# Nanobody contacts with a Paenibacillus UPF0102 protein

The target was UPF0102 protein FE782_22950 from Paenibacillus.

Target sequence: MNGGRRKATGAAGEAAAAAYLRSVGYAVVASNWRCRYGEVDLVAEAKDGALVFVEVRTRSEGTLGRFGAPLESITPKKQATLRRCAQSYLQRLPSAPAAVRFDCIGVVLDADGRSVSINHVDNAF

Starting nanobody, numbered sequentially along the chain: QVQLVESGGGVVQTGDSLMLSCTVSGHISRPYIMGWFRQTPRKQREFVAAIGRDGEFKIYGNSVKGRFTVSRDNAKNMVYLRMNSLKPEDTAVYFCAVLLPGTFNTNDPNSYNYWGQGTQVTVSS

Predicted structure:
Amino acid sequence: MNGGRRKATGAAGEAAAAAYLRSVGYAVVASNWRCRYGEVDLVAEAKDGALVFVEVRTRSEGTLGRFGAPLESITPKKQATLRRCAQSYLQRLPSAPAAVRFDCIGVVLDADGRSVSINHVDNAF
Amino acid sequence: QVQLVESGGGVVQTGDSLMLSCTVSGHISRPYIMGWFRQTPRKQREFVAAIGRDGEFKIYGNSVKGRFTVSRDNAKNMVYLRMNSLKPEDTAVYFCAVLLPGTFNTNDPNSYNYWGQGTQVTVSS
């Protein structure tokens, strides 16, 4: 588990990502969804019927982040964890969604916890 | 065809306030983010602010945070940028732009799909 500073920053980043997703027409159906294999930061339904499992990456402004820098790849271990969590989530649904997708959203926060930028990569893996 | 028209630019003094408007005409079938950018002759376009469809998701560039406010009136298809405490450094052509959902970075002008022609703001010392 992350330390207290990491958790507070991560929660602000996840809230910002959720607000962004809603603002462009996604329905956020779960946050911090846990199963025995791990946690999914956000689960969202896209307008086209896809169920999207979202990894949120949060950075503080003023760290060496360059504007426009690409998000780091999600490690194979993290990908496997997310796929297992997604399978667990899907088993609870009454019917299969039209598609399943794994996205990554990068959020840069200022010192006050406000978003400075959003970087969204659909189909990150 | 989608067209964006900025208005409200002009010449003001240091410390003054000014409000820019952006009228969006034409049909955009999906929710979108509106962005404001600015440009001086010697520099590339600088991100100023962005606002989501519902008016709740907002991002500000560091140079304007605390001084500028973005807002949106969907009934009128208008987006506004209120600029307070203006400085000579805010002198630029201001553009509004539409960002469609997908893979993007909110602060990257190359992510934006439609652009207005711009309105000049000049802040005298």

All structures and binding outcomes here came from computational prediction, and none was measured.

## CDR3 and the target strand

Under T106L, the predicted interface became much weaker than that of the starting nanobody, the initial incumbent. T106, in CDR3, had paired backbone to backbone with target I118, packed against it and donated or accepted a further hydrogen bond at its backbone. With leucine, no reliable complex emerged. The lost hydroxyl and added bulk were both plausible causes.

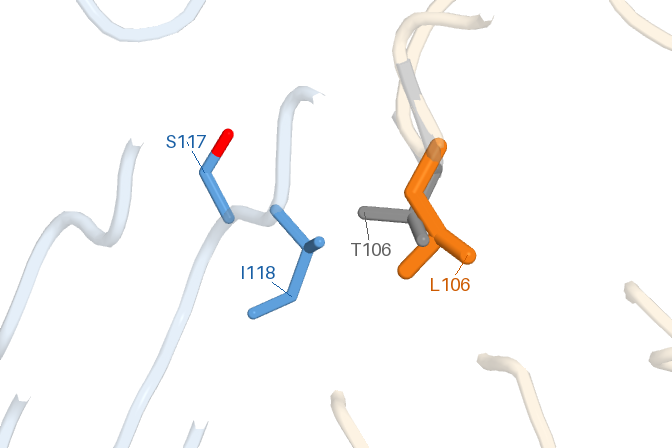
T106L beside target S117 and I118, with the old side chain gray, the new one orange and target residues blue. These views use one predicted model apiece and draw its polar contacts as dashes; only those that persist from model to model count as bonds in the text.

The predicted verdict on G102N was much worse binding. Glycine and asparagine alike only grazed target H120 and D122, and binder P101 even gained contact with target V24. The contacts did not explain the loss, although glycine may have permitted a CDR3 shape less accessible to asparagine.

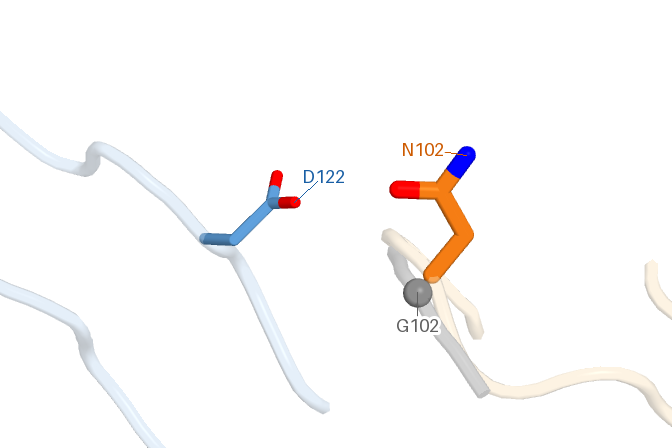
G102N near target D122.

N107T lowered predicted affinity. In CDR3, N107 had rested against target S117 and hydrogen-bonded to the backbone of target V116. Threonine kept the packing but lost the bond, probably because its hydroxyl could not reach as far as the asparagine amide.

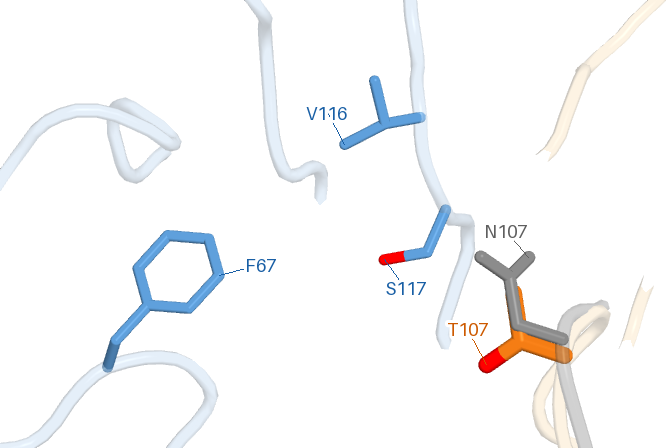
N107T with target F67, V116 and S117.

In silico, the affinity of I59V+T106V fell far below the incumbent's. In CDR2, I59 had covered target S115, V116 and S117, whereas the shorter valine reached only V116. V106 kept the backbone pairing with target I118 and packed against it and S117, but lacked threonine's additional hydrogen bond. New bonds from binder F104 to target N119 and binder N107 to target S117 did not compensate. Valine resembles threonine in shape, which suggested that the hydroxyl mattered, but either mutation could have caused the decline.

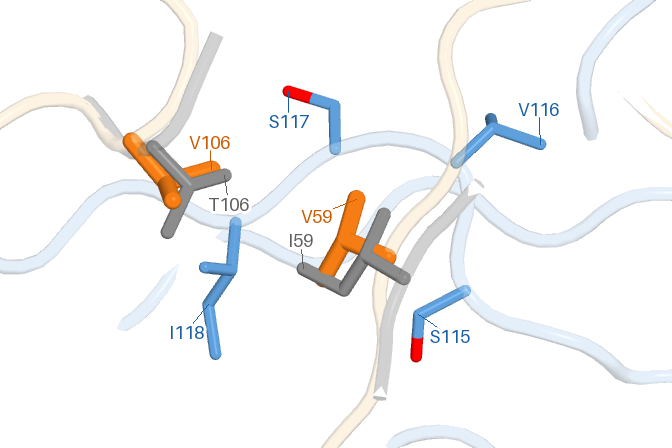
I59V+T106V along target S115, V116, S117 and I118.

The binder was altered by N107F, and its modelled grip loosened greatly. No dependable pose remained. Phenylalanine has no side-chain group to replace the bond to target V116, so both replacements at this position pointed to a need for the amide.

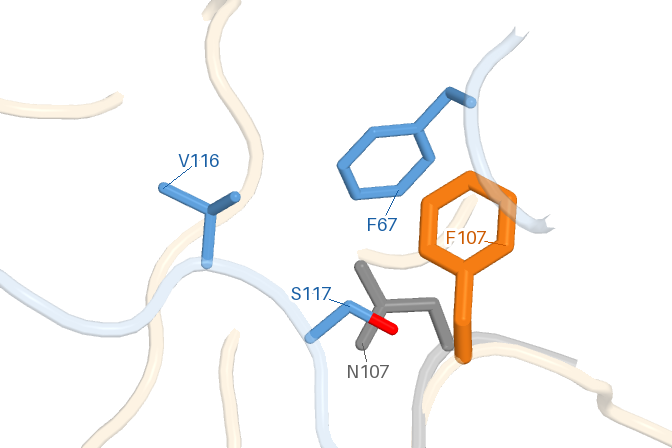
N107F with target F67, V116 and S117.

With T106Y, interaction with the target was predicted to be strongly disfavoured. The complex could not be placed with confidence. Tyrosine carries a hydroxyl, but at the far end of a ring, so the bond to target I118 apparently required a small polar side chain. The starting nanobody remained the incumbent.

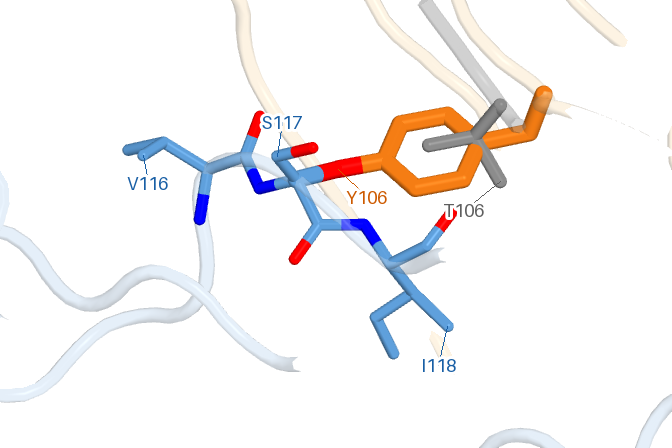
T106Y beside target V116, S117 and I118.

## The target helix and surrounding binder loops

Under R53D+I59A, the computed interface became much weaker. R53, in CDR2, had formed a backbone hydrogen bond with S23 in the target helix. The binder now adopted a different pose, with D53 bonded to target Q91 and A59 making no lasting contact. Reversing the charge or removing isoleucine's packing on the target strand could each have displaced it.

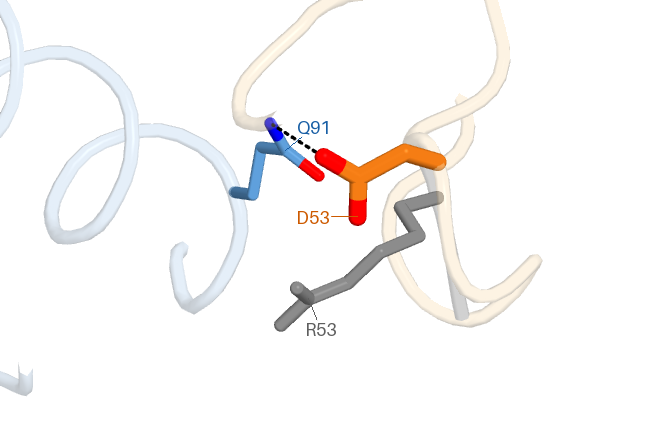
R53D with target Q91, the old binder laid onto the new pose.

The modelled verdict on D54Q was worse binding. In CDR2, aspartate had lightly touched target S23, while glutamine held no persistent contact. Binder E56 gained packing on target S23 and binder P101 on target V24, but binder F57 lost target I118. The longer, neutral side chain may therefore have acted indirectly, by shifting the loop.

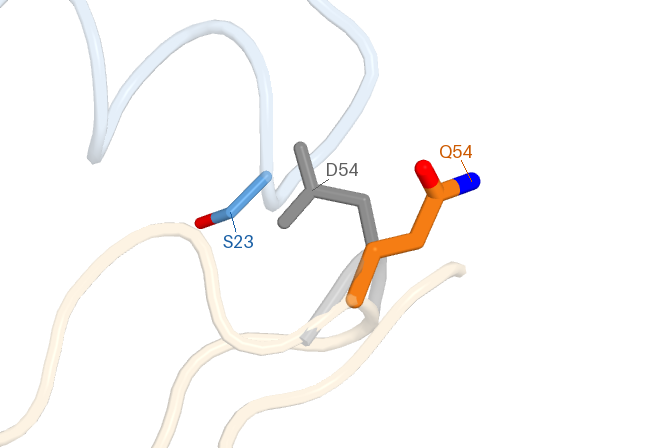
D54Q near target S23.

R53V+N105G left predicted affinity about unchanged, and the incumbent stayed. V53 preserved the backbone bond to target S23 and added packing there, showing that this bond did not require arginine. In CDR3, N105 had packed against target N119, whereas glycine only brushed I118 and N119. Both mutations may have been neutral, or a gain may have offset a loss.

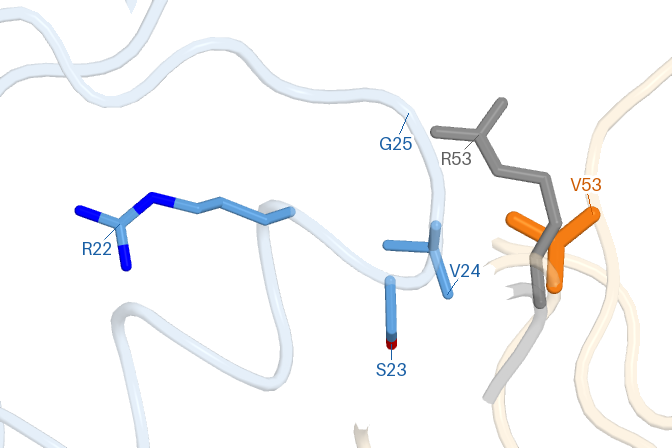
R53V with target R22, S23, V24 and G25.

In silico, the affinity of S111D improved over the incumbent's, and this design took its place. Neither serine nor aspartate at this CDR3 position held a steady contact with the target, and binder F57 lost its packing on target S23. The contacts left the gain unexplained; an effect on loop shape or overall charge was possible.

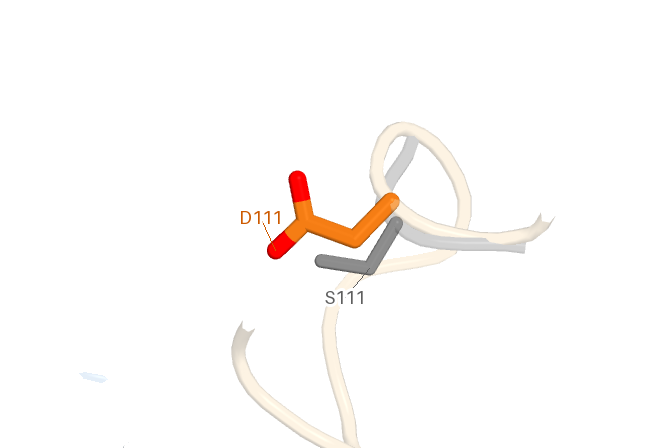
S111D, with no target residue close enough to be drawn.

The binder was next altered by F57W, and its predicted grip tightened. In the incumbent, this CDR2 phenylalanine lay against target A19 and Y20 in the helix and I118 in the strand. Tryptophan kept those contacts and also reached target S23, so its larger ring probably covered this mostly hydrophobic surface more fully. The gain came even though binder R53 now sat near the like charge of target K47. The design with S111D+F57W became the incumbent.

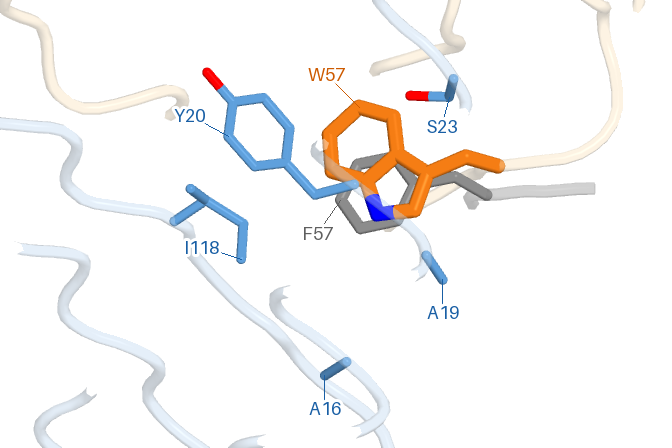
F57W among target A16, A19, Y20, S23 and I118.

With R53W+P101L, interaction with the target was predicted to be favoured. W53 kept the backbone bond to target S23 and removed the positive charge near target K47. In CDR3, L101 packed against target V24, which proline had not steadily touched in the incumbent. Less repulsion and more hydrophobic contact were both plausible benefits, and neither was isolated. Both mutations joined the incumbent.

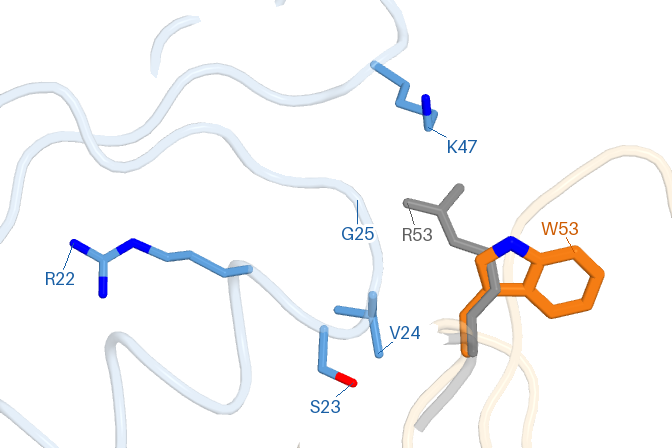
R53W with target R22, S23, V24, G25 and K47.

## CDR3 between helix and strand

Under F104D, the predicted interface became much weaker. Binder F104 had packed against target Y20 and H120 while pairing its backbone with H120. Aspartate yielded no trustworthy pose, probably because a short, charged side chain could not replace a ring lying against other rings.

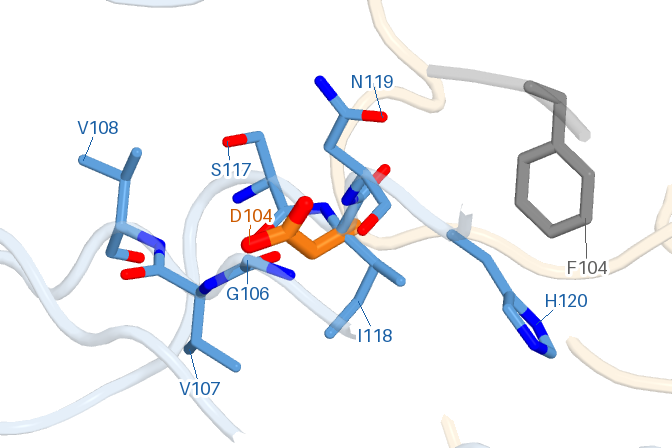
F104D near target I118, N119 and H120, the variant laid onto the earlier design's pose.

The computed verdict on G52N+F104L was much worse binding. G52, in CDR2, had only skimmed target S23 and V24, and the new design gave no convincing complex. Leucine retained hydrophobicity but lacked the flat ring that had met target Y20 and H120. That suggested a need for aromatic shape, although asparagine at 52 could also have crowded the helix.

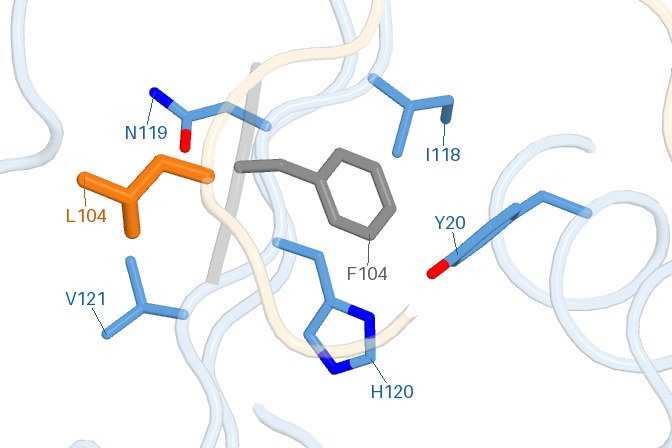
F104L near target Y20 and H120, the variant laid onto the earlier design's pose.

F104N+N107F greatly lowered predicted affinity, and the pose was again uncertain. The pair removed both the ring against target Y20 and H120 and the amide bonded to target V116. N107F alone had already been very damaging in the starting nanobody, so this design said little about F104N itself. The incumbent was retained.

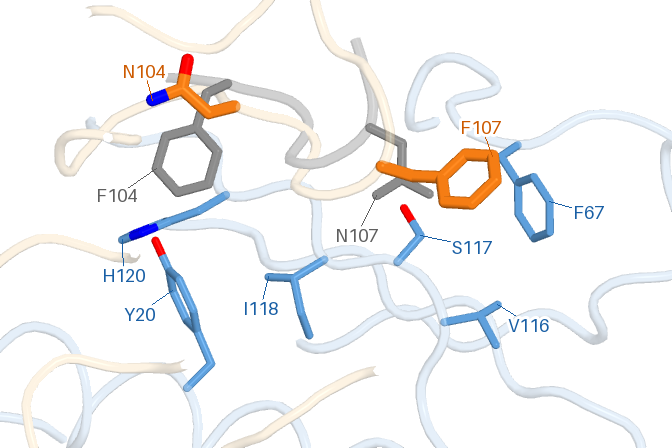
F104N+N107F with target Y20, F67, V116, S117, I118 and H120.

## What the target wanted from a binder

The best design carried R53W+F57W+P101L+S111D. It had a confidently modelled interface and was predicted to bind far better than the starting nanobody.

Its sequence: QVQLVESGGGVVQTGDSLMLSCTVSGHISRPYIMGWFRQTPRKQREFVAAIGWDGEWKIYGNSVKGRFTVSRDNAKNMVYLRMNSLKPEDTAVYFCAVLLLGTFNTNDPNDYNYWGQGTQVTVSS

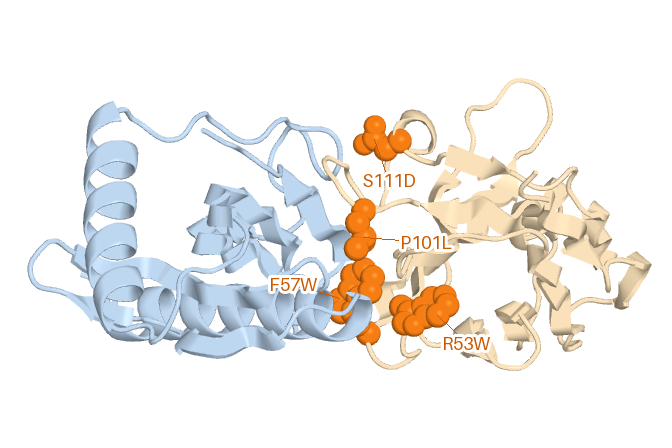
The whole final complex, with the target pale blue, the binder pale orange and side chains that differ from the start as orange spheres.

Along the target strand, the predictions favoured a precise CDR3 fit: an aromatic ring at binder 104 against target Y20 and H120, a small hydroxyl-bearing residue at 106 for target I118, and an amide at 107 for the backbone of target V116. Binder T103 bonded to target D122, while framework N62 and K65 met target E61 and D110, but these positions were never varied.

Around the target helix, the predictions favoured more hydrophobic coverage, most clearly tryptophan at binder 57. Tryptophan at 53 with leucine at 101 was favoured as a pair, and aspartate at 111 helped without an evident contact.

The models argued against bulky residues at binder 106 or 107, asparagine at 102, glutamine at 54 and loss of the ring at 104. They also favoured keeping G52 and I59 and avoiding aspartate at 53, though that evidence came only from paired mutations.